# Tuning a minibinder against ribonuclease P protein component 2

The target was ribonuclease P protein component 2 from unclassified Candidatus Altiarchaeales, part of the enzyme that trims precursor tRNAs. Its binding site combined a largely nonpolar helical surface with neighbouring strands and loops.

Target sequence: MFGWFSMPKLLPKTLRERNRYIAFEVVSNQRPSRRDLVSSLWYYHLRLWGEYGASRSSLWLMDWDKEKARGIIKVNHKSVDDVRATLALTSKIDRDDALIHVLKVSGTLKKARQAISK

Starting binder, 76 residues long: MIFYFSKESVKELKREMEKLHKKYKGTERERRILDTFLEAPSVAGSISESRARFILSSFPPEYAKDLFKLVKEISN

Predicted structure:
């Protein structure tokens, strides 16, 4: 069983890379820690898609700006819609109500970082 | 309380929310939050009243009031 990672670099380009970057903002009464955010995202993602569905998304939190409550998730390009659903259905982080809404979906990390810096 | 939706009523909810967004000249941020709101009824077929109220608190009072009314009217 493969773990939560992108395809190995040794594979052909068409098989090993095609990522999307989802810039998002969290609305909550408190600003969540990176750890609590990752735990909550993982909980809802597994709950929605199961172990195999979740592993195919290659979901990885790239950036987290706690002060702005904004972040960037790297995902497999085929799993963008699945991860958008996970974000929308993430209703709690730790014990606090939370709303996660997508700022931008981008093919490059640079554009995603521009979206969360505004 | 839990609001339930069929596939048809989610489509109606989306159409009516688009009309309200135009009426209130809603922001891009409010558009993104509406899209987030619609995911729960689209994927899970339901949304709790407390979840709906939490999300809708991001909107101006009159806009939020009309949005909540729509949710109640269109739900099963």
């Amino acid at each position: 069983m493969f773990g939560w990672f992108s395809m190995p670099k040794l594979l052909p380009k068409t098989l090993r890379e095609r990522n999307r970057y989802i810039a998002f903002e969290v609305v909550s009464n408190q600003r969540p820690s990176r750890r609590d955010l990752v735990s909550s995202l993982w909980y809802y993602h597994l709950r929605l898609w199961g172990e195999y569905g979740a592993s195919r998304s290659s979901l990885w939190l790239m950036d987290w700006d706690k002060e702005k409550a904004r972040g960037i998730i790297k995902v497999n390009h085929k799993s963008v819609d699945d991860v958008r659903a996970t974000l929308a259905l993430t209703s709690k982080i730790d014990r606090d109500d939370a709303l996660i809404h997508v700022l931008k979906v981008s093919g490059t990390l640079k554009k995603a970082r521009q979206a969360i810096s505004k | 309380m839990i609001f339930y939706f069929s596939k048809e009523s989610v489509k109606e909810l989306k159409r009516e929310m688009e009309k309200l967004h135009k009426k209130y000249k809603g922001t891009e941020r409010e558009r993104r939050i509406l899209d987030t709101f619609l995911e729960a009824p689209s994927v899970a077929g339901s949304i709790s009243e407390s979840r709906a109220r939490f999300i809708l608190s991001s909107f101006p009072p009159e806009y939020a009031k009309d949005l909540f009314k729509l949710v109640k009217e269109i739900s099963n």

Structures and outcomes alike were computed rather than measured, with each mutation judged from a model of the interface. Every binder mutant was made from and compared with the baseline, the best design so far.

## The helices facing the target

Initially, the binder's second helix placed Arg29 in a salt bridge with target Glu25, and Ile33 and Thr36 against target Leu99. Its third helix contributed Arg51, Phe54 and Ile55.

Thr36→Ala with Arg51→Tyr made predicted affinity fall sharply. Threonine had touched target Ala88 and Leu99, while arginine had hydrogen-bonded to the target backbone at Ala88, Thr90 and Ala98. The mutant could not be placed reliably, but tyrosine was unlikely to reproduce that network.

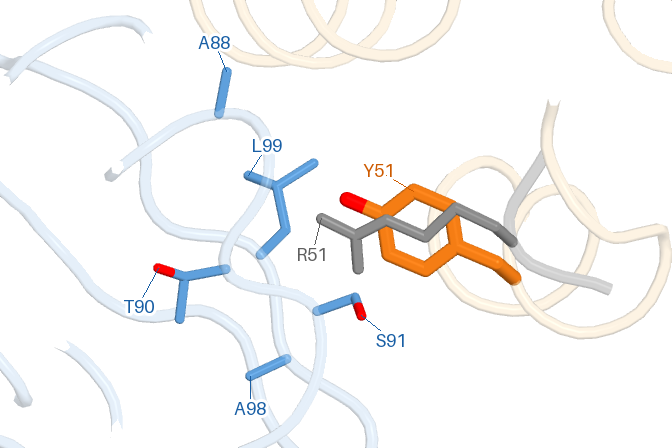
Arg51→Tyr near target Ala88, Thr90 and Ala98, with the old side chain gray, the new one orange and target residues blue. These views use one predicted model apiece and draw its polar contacts as dashes; the text counts only contacts that most of the models share.

Arg32→Glu with Thr36→Ser was predicted to weaken binding greatly. Glutamate stayed against target His101 and Leu103 but lost arginine's hydrogen bond to the histidine. Serine bonded to the backbone of target Ile100 yet left Ala88 and Leu99, so the new bond apparently could not offset the losses.

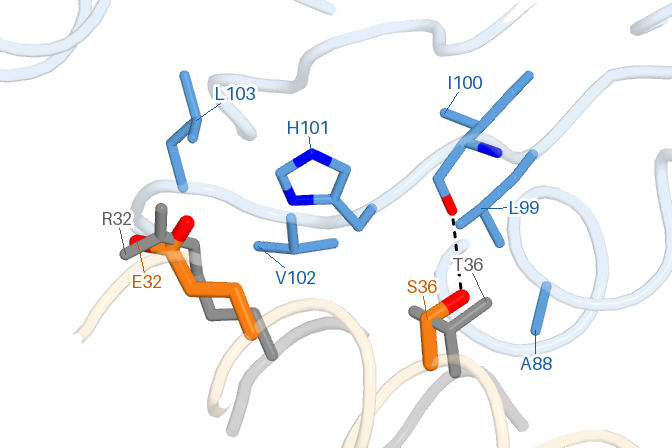
Thr36→Ser and Arg32→Glu beside target Ala88 and Leu99 through Leu103.

Ile33→Leu alone lowered predicted affinity steeply. Both isomers touched target Leu99 and His101, so the contacts did not explain the drop, though isoleucine's branching may have fitted better.

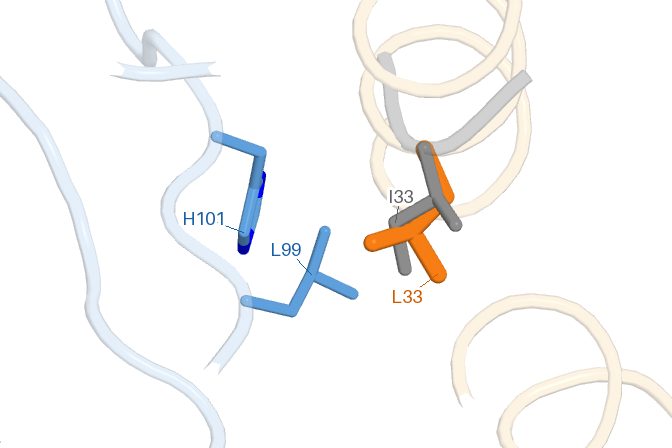
Ile33→Leu with target Leu99 and His101.

Glu39→Leu with Ala40→Tyr left predicted affinity about level. Leucine kept the contact with target Ala88, and tyrosine reached Ala88 and Leu89, hydrogen-bonding to the former's backbone. Losses may have cancelled these gains: binder Arg51 gave up its bond to that backbone, and binder Val43 shifted from target Leu89 to Ala85.

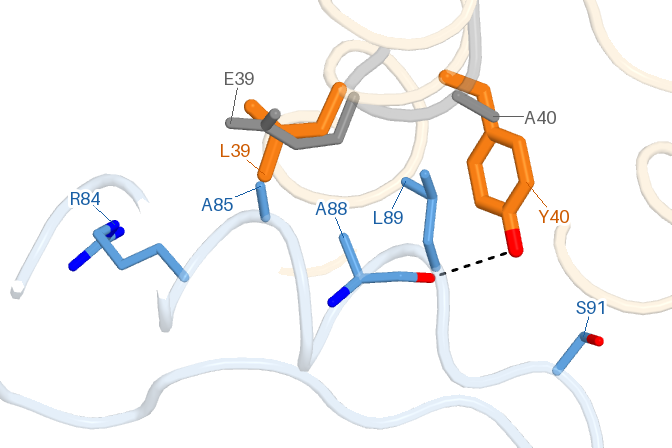
Glu39→Leu and Ala40→Tyr near target Ala85, Ala88 and Leu89.

With Arg51→Met and Phe54→Glu, predicted affinity plunged. No dependable arrangement emerged, but methionine could not donate arginine's hydrogen bonds, and glutamate put a charge where a ring had covered target Asp97, Ala98 and Leu99. The starting design remained the baseline.

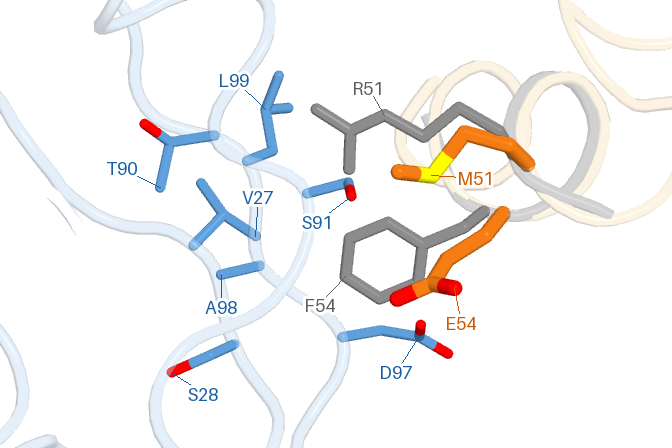
Arg51→Met and Phe54→Glu, overlaid on the earlier design's pose, near target Thr90, Asp97, Ala98 and Leu99.

## Along the target's strand and helix

Arg32→Asn with Ser58→Gln was predicted to strengthen binding, and this mutant became the baseline. The shorter asparagine exchanged contacts with target His101 and Leu103 for a hydrogen bond to the Val102 backbone, a natural partner for an amide. Binder position 58 still only grazed target Val27 and Leu99, making asparagine the likelier contributor, though it was not tested alone.

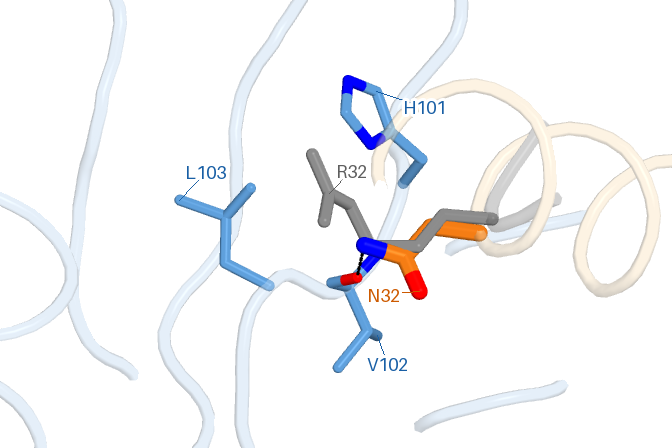
Arg32→Asn beside target His101, Val102 and Leu103.

Glu39→Val with Arg51→Phe caused a large fall in predicted affinity. Valine added contact with target Ala85, while phenylalanine stayed against target Ser91 but lost the backbone bonds to Ala88 and Ala98. Filling arginine's space was seemingly not enough.

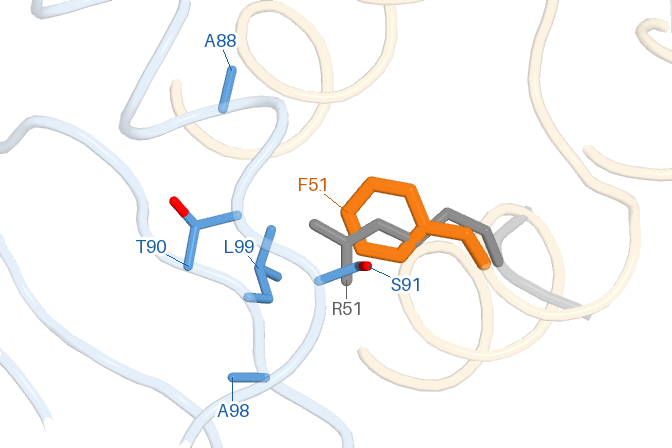
Arg51→Phe near target Ala88, Ser91 and Ala98.

Glu39→Lys made no appreciable difference to predicted affinity. Both side chains rested on target Ala88, suggesting that the sign of the charge mattered little here.

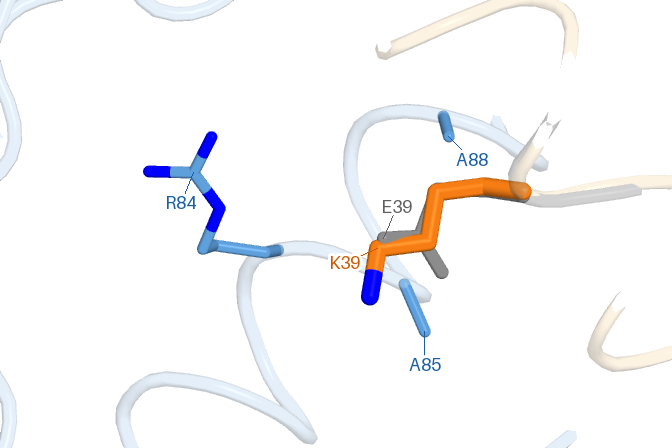
Glu39→Lys facing target Arg84, Ala85 and Ala88.

Ser9→Gly with Glu39→Ile raised predicted affinity, and both were carried forward. Position 9, in the binder's first helix, had no persistent target contact either way. Isoleucine extended the contact from target Ala88 to Arg84 and Ala85, plausibly because its branched hydrocarbon suited the small alanines, although a contribution from glycine could not be excluded.

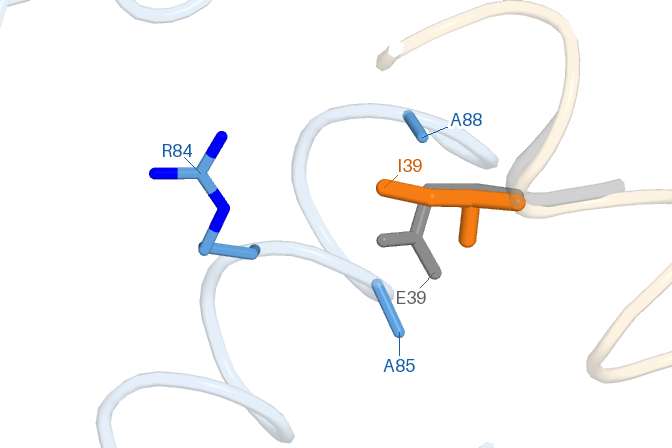
Glu39→Ile facing target Arg84, Ala85 and Ala88.

Asn32→Met with Gln58→Val was predicted to weaken binding. Methionine touched target Leu103 but forfeited the backbone bond to Val102, while valine at binder position 58 remained peripheral. Binder Thr36 also slipped from target Leu99 to His101, and either loss could have mattered.

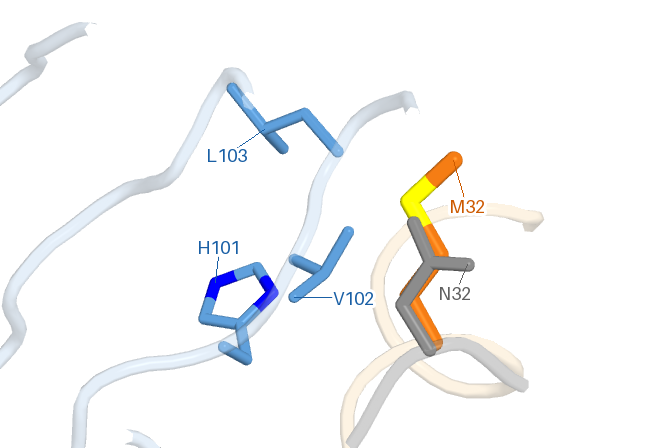
Asn32→Met beside target His101, Val102 and Leu103.

## In and around the binder's second helix

After Pro41→Ile, predicted affinity rose, giving a new baseline. Neither residue made lasting contact with the target, but binder Thr36, Ala40 and Val43 gained contacts with target His101, Ala88 and Leu89, respectively. Proline disrupts helical hydrogen bonding, so replacing it may have seated the helix better, even though binder Arg51 lost its bond to target Ala88.

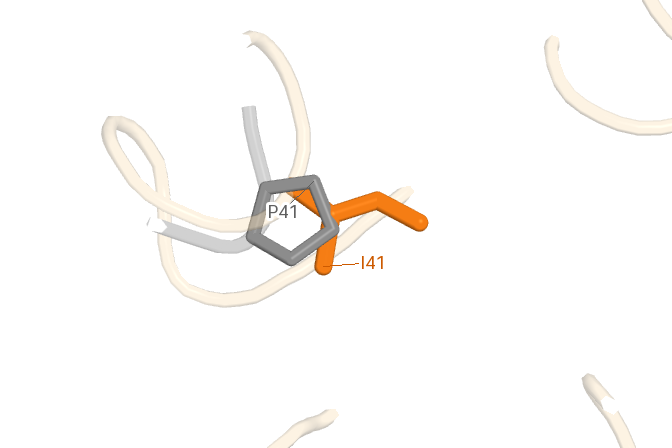
Pro41→Ile, with no target residue near enough to draw.

Asn32→Ile with Arg51→Leu sharply reduced predicted affinity. The new side chains touched target His101 and Ser91, respectively, but the bonds to the target backbone at Val102, Thr90 and Ala98 disappeared. Nonpolar contact again appeared a poor substitute.

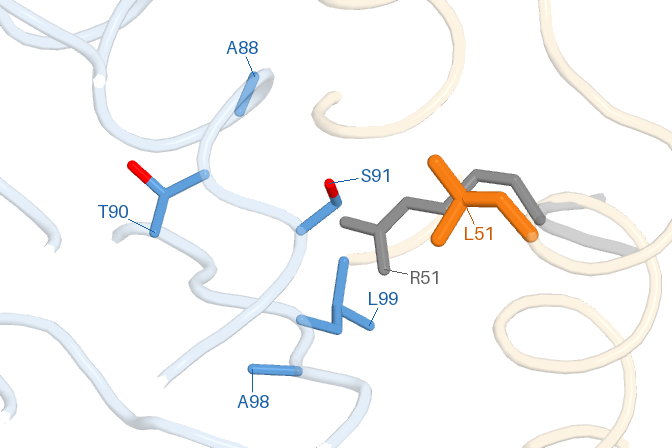
Arg51→Leu near target Thr90, Ser91 and Ala98.

Thr36→Tyr with Ala40→Val was predicted to weaken binding severely. Valine retained contact with target Ala88, and tyrosine added a bond to that residue's backbone and reached target Ile100. However, binder Ile33 left target Leu99, binder Ile39 left target Ala85, and binder Arg51 lost its bond to target Thr90. The added bulk may have displaced these neighbours.

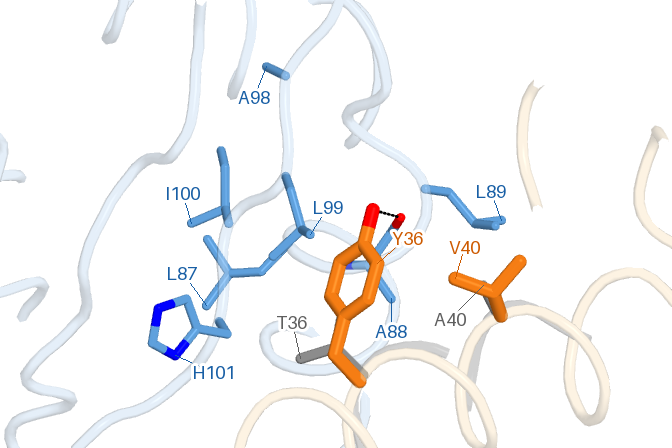
Thr36→Tyr and Ala40→Val among target Ala88, Leu89, Leu99, Ile100 and His101.

## The rim and centre of the site

Gly9→Lys with Gln58→Leu left predicted affinity essentially unchanged. Lysine found no steady partner. Leucine settled against target Val27, perhaps offset by binder Ile39 leaving target Arg84 and binder Phe54 leaving target Leu99.

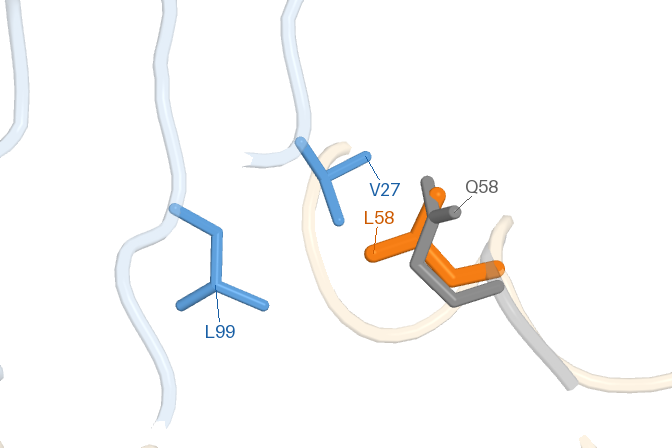
Gln58→Leu with target Val27 and Leu99.

For Ile39→Val with Ala40→Arg, predicted affinity fell. The smaller valine kept target Ala88 but no longer reached Arg84 or Ala85. Arginine hydrogen-bonded to target Ser91 and touched Leu89, which binder Val43 vacated. Thinner nonpolar coverage of the target helix may have outweighed the new bonding.

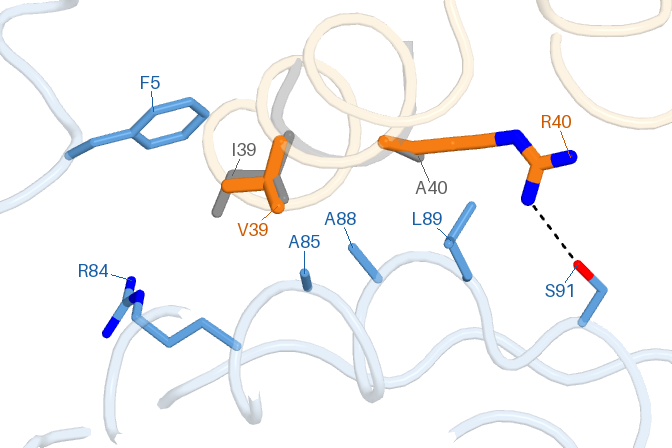
Ile39→Val and Ala40→Arg near target Arg84, Ala85, Ala88, Leu89 and Ser91.

Phe54→Tyr held predicted affinity roughly steady. The ring still covered target Asp97, Ala98 and Leu99, and added hydrogen bonds to the target backbone at Val27 and Asp97. These may only have repaid the cost of removing water from the hydroxyl.

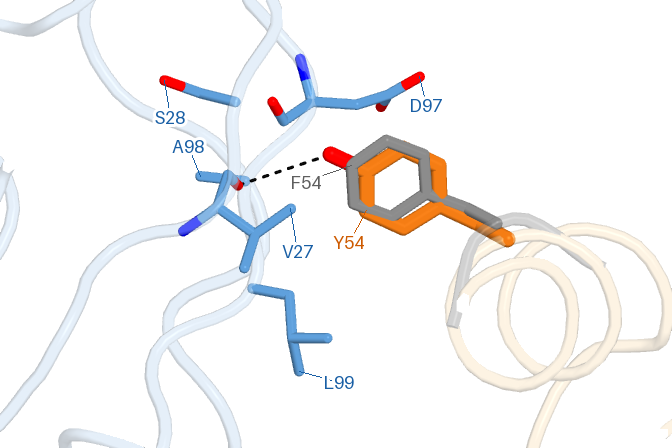
Phe54→Tyr beside target Val27, Asp97, Ala98 and Leu99.

Thr36→Met with Val43→Ile was predicted to leave binding much as it was. Methionine traded target Leu99 for Leu87, Ile100 and Val102, and isoleucine added target Ala85. Meanwhile, binder Ile39 lost target Arg84 and binder Arg51 lost its bond to target Thr90, possibly balancing the gains. The baseline stood.

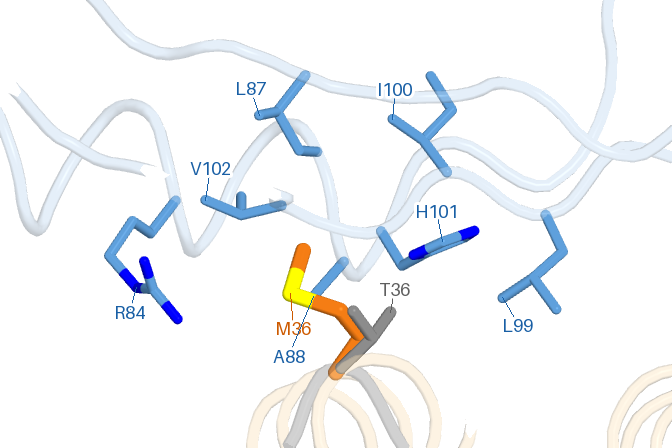
Thr36→Met among target Leu87, Ala88 and Leu99 through Val102.

## The interface as a whole

The best design carried Ser9→Gly, Arg32→Asn, Glu39→Ile, Pro41→Ile and Ser58→Gln, and its predicted affinity was far above that of the start.

Final sequence: MIFYFSKEGVKELKREMEKLHKKYKGTERERNILDTFLIAISVAGSISESRARFILSQFPPEYAKDLFKLVKEISN

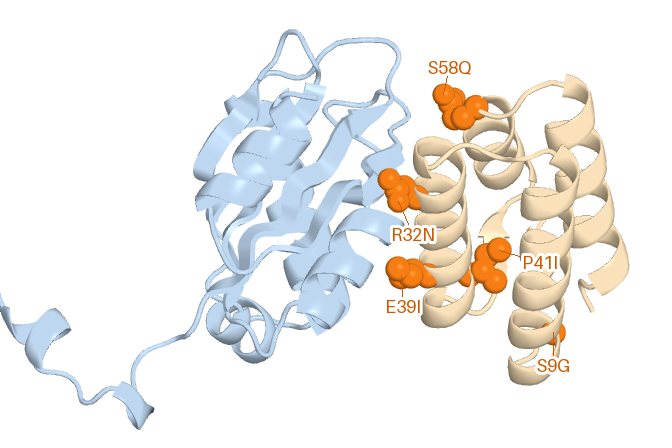
The final complex, with the target pale blue, the binder pale orange and side chains that differ from the start as orange spheres.

The predictions favored a binder that combined close nonpolar packing with hydrogen bonds to the target backbone. Those bonds came from binder Arg51, at target Thr90 and Ala98, and binder Asn32, at target Val102. Every mutant replacing either lost predicted affinity, although each carried a second mutation. Binder Arg29 kept its salt bridge to target Glu25 but was never varied.

Around target Leu99, the favored binder offered isoleucine at 33, a compact threonine at 36 and an aromatic ring at 54, alongside the untested Ile55. Against the target helix it offered Ile39, a small Ala40 and Val43, with isoleucine rather than proline at 41. The models argued against leucine at 33, nonpolar replacements at 32 or 51, and tyrosine at 36 paired with valine at 40. Extra hydrogen bonds alone were no guarantee of higher predicted affinity, particularly when neighbouring residues lost their contacts.